Nanobody replacements against a Bacillota bacterium DUF6504 domain-containing protein

Target, the DUF6504 domain-containing protein: MSKRYQEPIELKLSGNRKPEAFVWRGRNYKIKDVIRHWTVNGDWWQKESRRLHAIVTAKRWSEYGQYEIVYEAKRRQWYLYRVYD

Starting nanobody, numbered sequentially along the chain: QVQLVESGGGLVQAGDSLRLSCAASGRSFNGNYMGWFRQALGKEREFVAVINLNSGRTYYTDSVKGRFTISRDNAKNTVYLQMNSLKPEDTAVYYCARDIFVLGSYESGDYVVFYWGQGTQVTVSS

The predicted pose of the binder on its target:
């Protein structure tokens, strides 16, 4: 089961430019693993709309969850798209 | 999972050449960019060169343009960095990177890297 969102987040990168944490609704979620990542480049006959998707496991206190985070190149912004349970 | 194994580092004299190799194992679902970064002692890791594995398009940091050439062998899941006319300033640990996603520009440091190798030392003496 998953809940769908499209809410801005702040993605924190490590010194080595790996996803390290994200801030969602003022709360910090520490990324433990990147399960999967992929890009969507948009169709060539439309405006380019590049997105980087990642499904991560992340922790806040004793909470441990799975989240889909997405960078939208057009907006230069990271979003939370989905929370899995 | 992707694993990256670098090789080809060593100690050389200024003006010499070296060729680095990075063999990738495992399957990536997306990332079309693979490349090289370096880290000198006491400094931050910096971009050197990347190649788009599908198109063959390359990008280099200014200080290596004309001296370094990145290339690929997709059948072997390997990229190479041919380093010519080496200078003492090129001394660093060179890291292979895979699944590099540019958010803004390489020069501004605005990118994400999903996989790193362990690094190979290149030392250029004068």
């Amino acid at each position: 089961m998953s809940k769908r969102y499209q809410e801005p987040i702040e993605l924190k990168l490590s010194g080595n430019r790996k996803p390290e944490a994200f801030v969602w609704r003022g709360r910090n979620y520490k990324i433990k693993d990147v399960i999967r990542h992929w890009t969507v480049n948009g169709d060539w006959w439309q405006k380019e709309s590049r997105r980087l998707h990642a499904i991560v496991t992340a922790k806040r206190w004793s909470e441990y969850g799975q989240y889909e985070i997405v960078y939208e190149a057009k907006r230069r912004q990271w979003y939370l798209y989905r929370v899995y349970d | 999972q992707v694993q990256l194994v670098e090789s080809g580092g060593g100690l050389v004299q200024a003006g010499d050449s070296l060729r680095l190799s990075c063999a990738a194992s495992g399957r990536s679902f997306n990332g079309n960019y693979m490349g090289w970064f370096r880290q000198a002692l006491g400094k931050e890791r910096e971009f050197v060169a990347v190649i788009n594995l599908n198109s063959g398009r390359t990008y280099y940091t200014d200080s290596v343009k004309g001296r370094f050439t990145i290339s690929r062998d997709n059948a072997k899941n390997t990229v190479y960095l041919q380093m010519n006319s080496l200078k003492p300033e090129d001394t660093a640990v060179y890291y292979c990177a895979r699944d590099i996603f540019v958010l803004g520009s390489y020069e501004s440091g605005d990118y994400v890297v999903f996989y790193w190798g362990q690094g190979t030392q290149v030392t250029v003496s004068s």

All structures and binding outcomes here were computed from modelled interfaces, not measured.

When Y111E was introduced into the starting nanobody, the first parent, predicted binding stayed about the same. Tyr111 in CDR3 had rested against target Arg17 and hydrogen-bonded to it through the backbone, whereas glutamate formed a salt bridge with it. The pose shifted, bringing binder Tyr33 against target Trp44 and Trp45 and taking binder Phe114 off target Pro19. These gains and losses may have cancelled out, and the parent was kept.

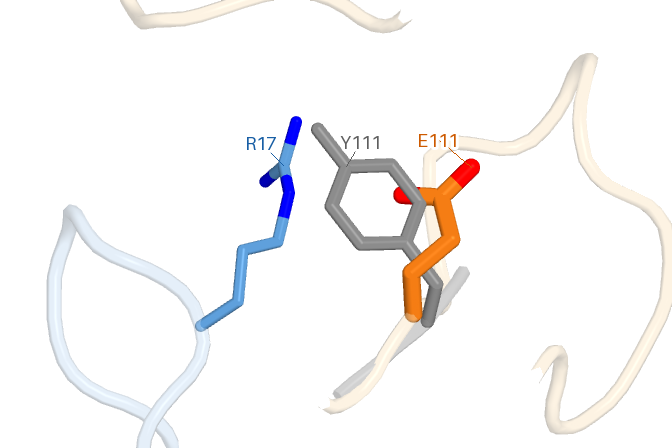
Y111E beside target Arg17, with the old side chain in gray, the new one in orange and the target in blue. Throughout, dashed lines are the polar contacts of just the one model drawn; only those that persist from model to model count as bonds in the text.

With Y106F introduced, the predicted affinity for the target rose. This CDR3 position made no lasting contact with the target, with or without the ring's hydroxyl. Elsewhere, binder Asp110 gained a salt bridge to target Arg17, and binder Asn30 stopped packing against target His37. The benefit was probably indirect, perhaps a change in how the loop settled. This variant became the parent.

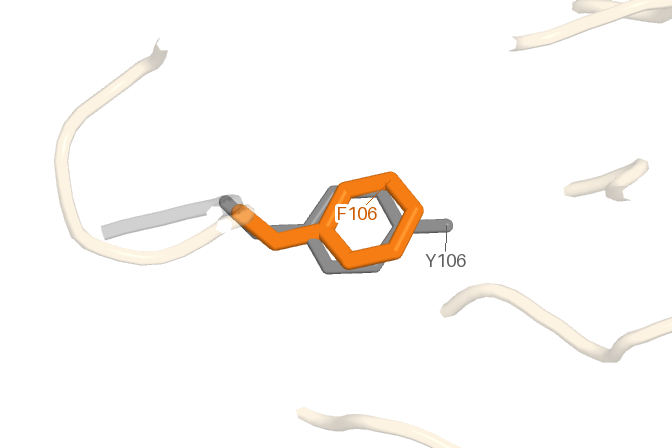
Y106F, with no target residue near enough to be drawn.

The next step evaluated V113Y, and this binder was predicted to bind far more weakly than the parent. Val113 in CDR3 had shared a main-chain hydrogen bond with target Arg17, but the variant could not be placed reliably on the target. Valine branches close to the backbone and favors an extended chain, so it may have held the geometry for that bond better than the much larger tyrosine. The replacement was dropped.

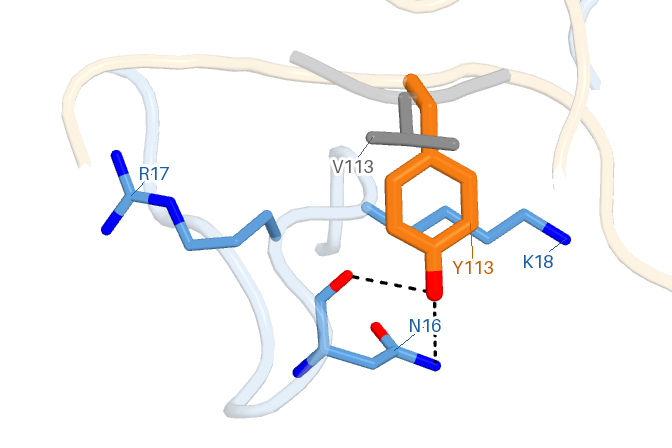
V113Y with target Asn16, Arg17 and Lys18.

Carrying D110F, the binder was expected to bind the target less readily. Asp110 in CDR3 had paired its charge with target Arg17, which phenylalanine only grazed. A large nonpolar ring probably suited this spot beside a charged target loop less well than a small polar side chain. The parent kept its aspartate.

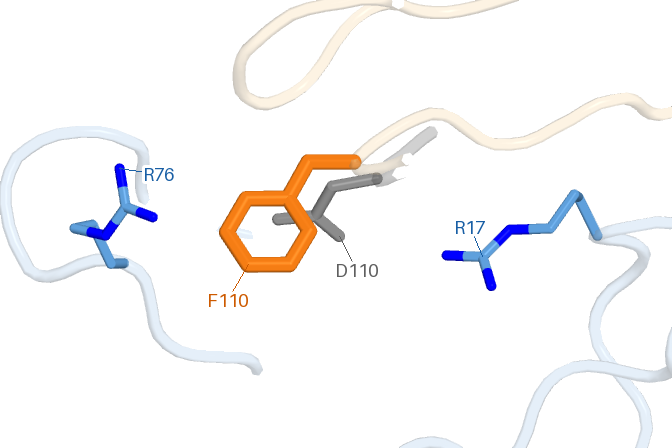
D110F with target Arg17 and Arg76.

For D99S, Y111K and V113L together, predicted binding went down sharply. In the parent's CDR3, Asp99 had hydrogen-bonded to target His37, while binder Tyr111 and Val113 held target Arg17 through their backbones. No dependable pose emerged for the variant. Shortening the aspartate, putting lysine near an arginine or losing the valine could each have mattered, but this step did not separate them. None was retained.

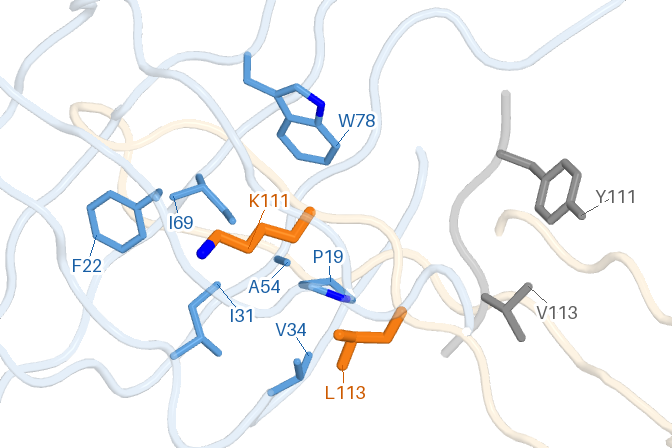
V113L and Y111K, overlaid on the parent's pose, with target residues including Pro19, Val34 and Trp78.

When F101I was introduced, modelled binding weakened. Phe101 in CDR3 had spread across target Thr39, Ser49, Arg51, Leu52 and Tyr71, of which isoleucine reached only Leu52. Binder Asp110 also lost its salt bridge, and binder Phe114 came away from target Leu52. Hydrophobicity alone seemed insufficient on a patch that a broad, flat ring could span, and phenylalanine stayed.

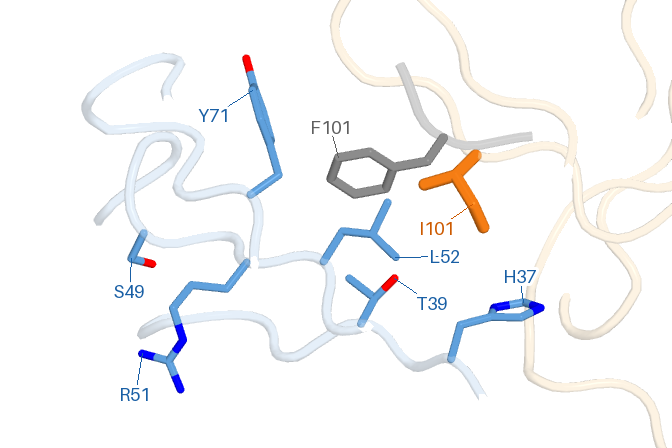
F101I with target His37, Thr39, Ser49, Arg51, Leu52 and Tyr71.

With V113D in place, the computed affinity fell steeply. The parent's CDR3 had joined target Arg17 here, backbone to backbone, while the variant's position on the target was uncertain. Aspartate might have seemed a match for the positive charges of target Arg17 and Lys18, but it is poorly suited to an extended chain. Together with the tyrosine result, this suggested that valine's shape mattered. The parent was unchanged.

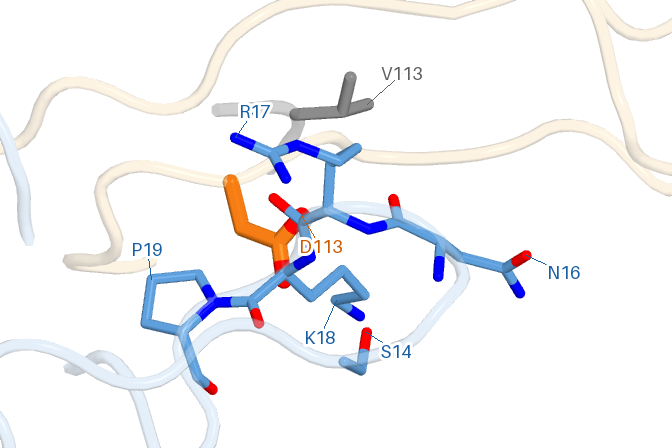
V113D, overlaid on the parent's pose, with target Ser14, Asn16, Arg17, Lys18 and Pro19.

N30S was evaluated next, and this binder was predicted to bind about as strongly as the parent. Asn30 in CDR1 had leaned on target Trp38, whereas serine made a hydrogen bond to neighboring target His37. One small polar residue apparently stood in for another by trading contacts of similar worth. The replacement was not carried forward.

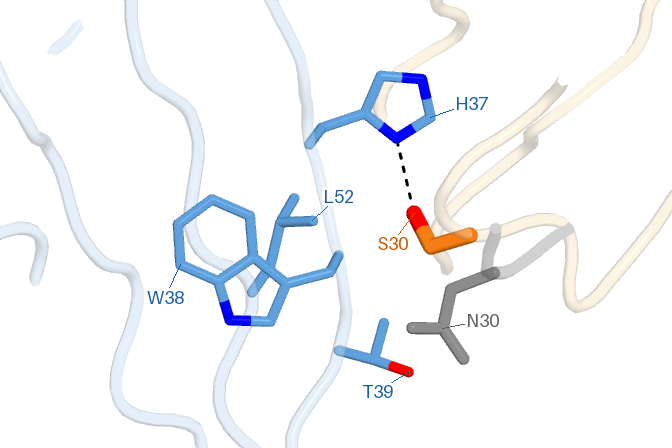
N30S with target His37, Trp38, Thr39 and Leu52.

Given D99N, the binder was predicted to engage the target less readily. At this CDR3 position, both aspartate and asparagine lay against target His37 and hydrogen-bonded to it. The variant even added packing between binder Arg45 and target Asn16, and between binder Phe114 and target Ala54, so the contacts did not explain the decline. A charged carboxylate may simply have been a better partner for histidine than a neutral amide. Aspartate was kept.

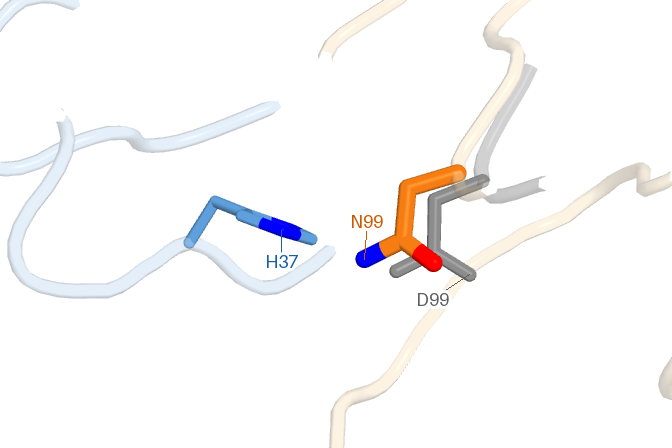
D99N beside target His37.

For the combination of D99P, F101H and Y111H, computed binding dropped a long way. These CDR3 positions had engaged target His37, the patch around target Leu52, and target Arg17, respectively, and the variant had no trustworthy placement. Proline cannot reproduce aspartate's side-chain hydrogen bonding, and histidine is smaller than either aromatic residue it replaced. Any of these changes could have contributed, and all were discarded.

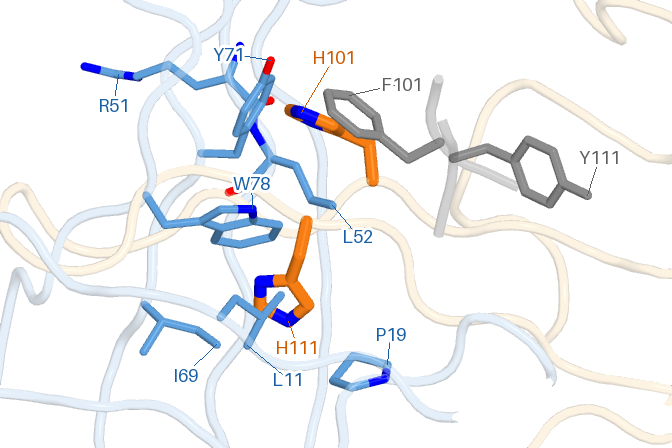
F101H and Y111H, overlaid on the parent's pose, with target residues including Pro19, Arg51, Leu52, Tyr71 and Trp78.

When G31L was introduced, predicted binding improved. Gly31 in CDR1 had made no consistent contact, but leucine reached target His37 and Thr39. Binder Asn30 regained its packing against that histidine, while binder Asp99 lost its own but kept the hydrogen bond. The new side chain probably covered a stretch of target strand that glycine had left exposed. This variant, carrying Y106F and G31L, became the parent.

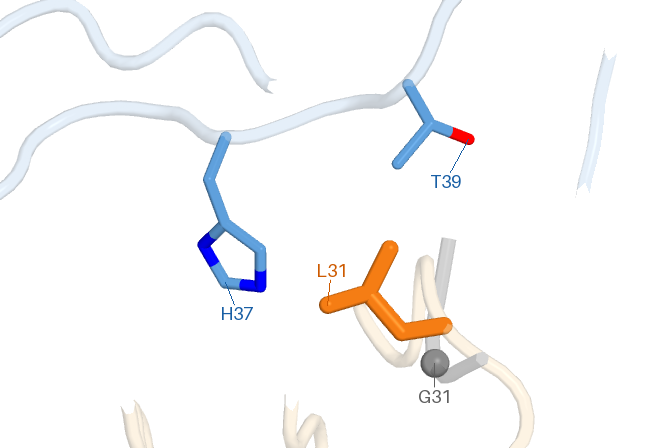
G31L with target His37 and Thr39.

With F101W, V102T and F114Y introduced into CDR3, the predicted affinity fell by a wide margin. Binder Trp101 hydrogen-bonded to target His37 but no longer reached target Tyr71. Binder Thr102 gained a backbone hydrogen bond to target Arg50, and binder Tyr114 touched target Pro19 while giving up target Leu52. Meanwhile, binder Leu31 lost its packing on target His37 and Thr39, and binder Tyr115 also left the histidine. The larger aromatics may have crowded out their neighbors at a cost the new hydrogen bonds could not repay, though no single replacement could be blamed. The parent was retained.

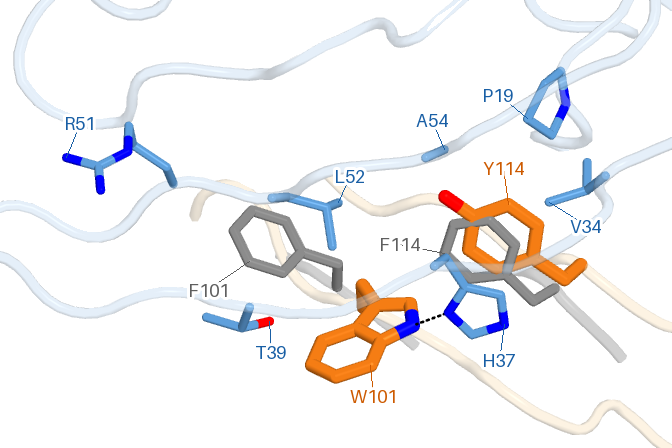
F114Y and F101W with target residues including Pro19, Val34, His37, Thr39 and Leu52.

Evaluation of Y115T gave a binder expected to bind much more weakly than the parent. Tyr115 in CDR3 had lain against target His37, whereas threonine found no stable partner. The adjacent framework residue, binder Trp116, also lost contact with target Lys18. New packing by binder Leu31 and Asp99 apparently did not compensate. The ring probably both covered the histidine and helped position the tryptophan, and tyrosine stayed.

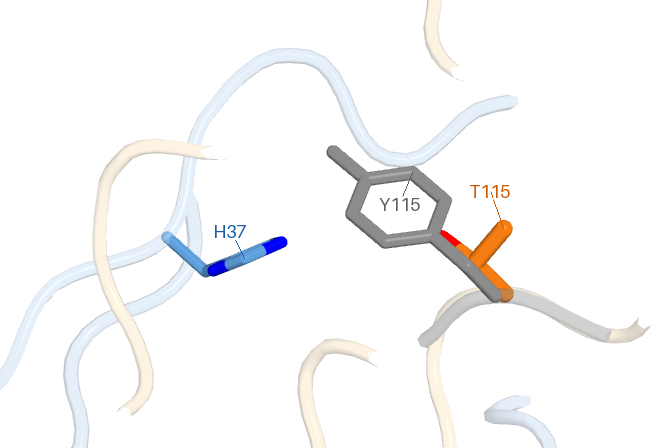
Y115T beside target His37.

Bearing F29S, L103I and D110N, the binder was predicted to bind the target more readily. In CDR1, Ser29 brushed target His37, where phenylalanine had made no regular contact. In CDR3, Ile103 stayed against target Tyr71 without leucine's backbone hydrogen bond, and binder Asn110 only skimmed target Arg17, giving up the salt bridge. Binder Asn30 moved its hydrogen bond from the backbone of target His37 to that of target Thr39, and binder Leu31 extended onto target Trp38 and Leu52. A better-seated CDR1 may have outweighed the losses, although the credit could not be assigned to one replacement. All three passed into the new parent.

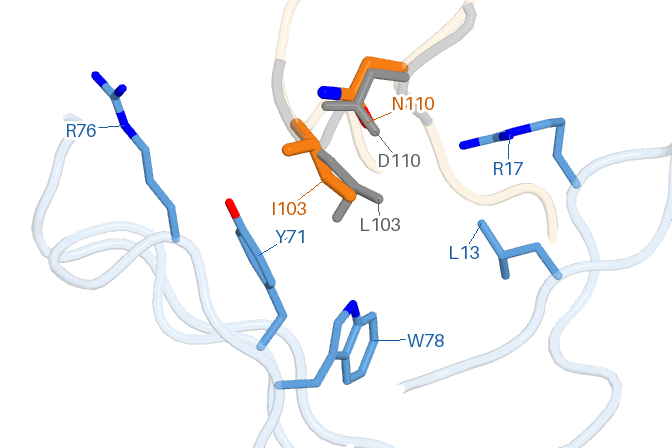
L103I and D110N with target Leu13, Arg17, Tyr71, Arg76 and Trp78.

For L31F, V112L and F114V together, modelled binding went down greatly. Phe31 in CDR1 kept none of leucine's contacts. In CDR3, Leu112 exchanged target Leu52 for target Trp78. Binder Val114 gained a backbone hydrogen bond to target Lys18 but packed only against target Val34, whereas phenylalanine had also covered target Pro19, His37 and Leu52. Binder Asn30 and Tyr115 lost their contacts too. Too much bulk in CDR1 and too little at binder position 114 was a plausible reading, but neither was tested alone. The set was dropped.

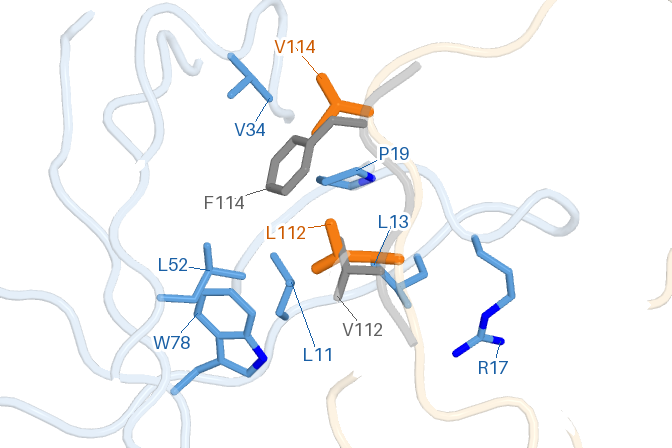
V112L and F114V with target residues including Leu13, Pro19, Val34, Leu52 and Trp78.

When F101Y was introduced, predicted binding remained about level. The CDR3 ring still lay on target Leu52 and Tyr71, and it touched target Thr39 in place of target Arg50 and Arg51. Unlike isoleucine, tyrosine preserved the flat six-membered ring, which probably explained why it was tolerated. The hydroxyl brought no evident advantage, and the parent kept phenylalanine.

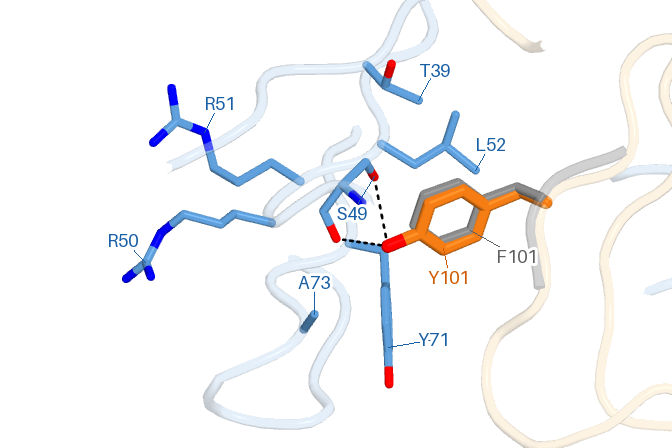
F101Y with target residues including Thr39, Arg50, Arg51, Leu52 and Tyr71.

With S29V introduced, the computed affinity fell. Ser29 in CDR1 had only a glancing contact with target His37, and valine had no persistent one. Binder Asn30 lost its hydrogen bond to target Thr39, binder Leu31 left target Trp38, and binder Phe101 left target Arg51. Serine therefore seemed to matter through the loop shape it allowed more than through its own contact. It was retained.

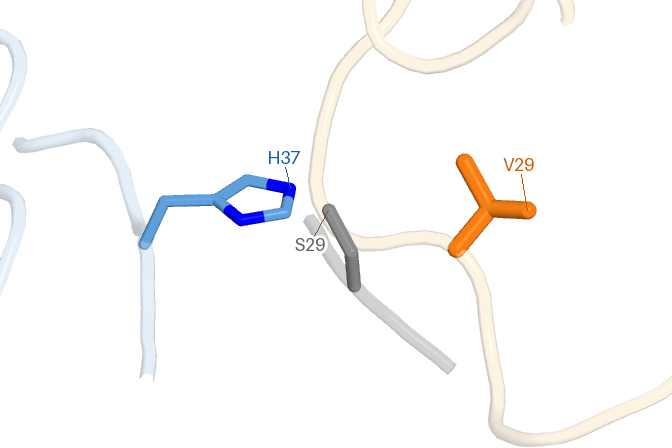
S29V beside target His37.

N110S, Y111N and F114R were evaluated together, and this binder was predicted to bind far more weakly than the parent. In CDR3, Asn110 and Tyr111 had sat by target Arg17, while binder Phe114 covered target Pro19, Val34, His37 and Leu52. The variant yielded no convincing arrangement on the target. Placing charged arginine on that largely nonpolar patch was a likely cost, but the other replacements may have contributed. None was adopted.

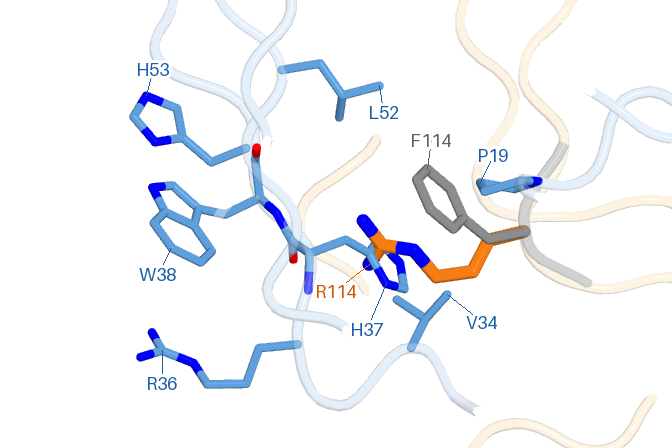
F114R, overlaid on the parent's pose, with target residues including Pro19, Val34, His37 and Leu52.

The best design carried F29S, G31L, L103I, Y106F and D110N. It was predicted to bind far better than the starting nanobody, and its interface was modelled with confidence.

Final sequence: QVQLVESGGGLVQAGDSLRLSCAASGRSSNLNYMGWFRQALGKEREFVAVINLNSGRTYYTDSVKGRFTISRDNAKNTVYLQMNSLKPEDTAVYYCARDIFVIGSFESGNYVVFYWGQGTQVTVSS

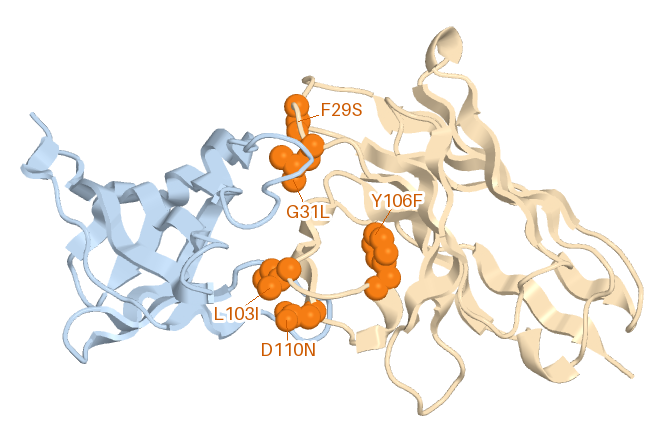
The whole final complex, with the target in pale blue, the binder in pale orange and side chains that differ from the start as orange spheres.

The predictions favored a binder that covered the target strands around His37, Thr39 and Leu52 while holding the target loop at Asn16 to Pro19. CDR3 carried most of this interface. Binder position 101 suited phenylalanine or tyrosine, lying across target Leu52 and Tyr71. Target His37 was best served by a carboxylate at binder position 99 and an aromatic ring at 115. Binder Val112 and Phe114 covered the nonpolar surface of target Leu13, Pro19, Val34 and Leu52, although neither was replaced on its own. The backbones of binder Gly109, Tyr111 and Val113 held target Arg17, with framework Trp116 alongside on target Asn16 and Lys18.

In CDR1, the predictions favored leucine at 31, serine at 29 and a small polar residue at 30. In CDR3, they preferred phenylalanine to tyrosine at 106 despite its lack of direct contact, and accepted isoleucine at 103 and neutral asparagine at 110 alongside F29S. They disfavored tyrosine or aspartate at binder position 113, threonine at 115, isoleucine at 101, phenylalanine at 110, valine at 29 and removal of the charge at 99. Every combination that replaced binder Phe114 was also predicted to bind far more weakly.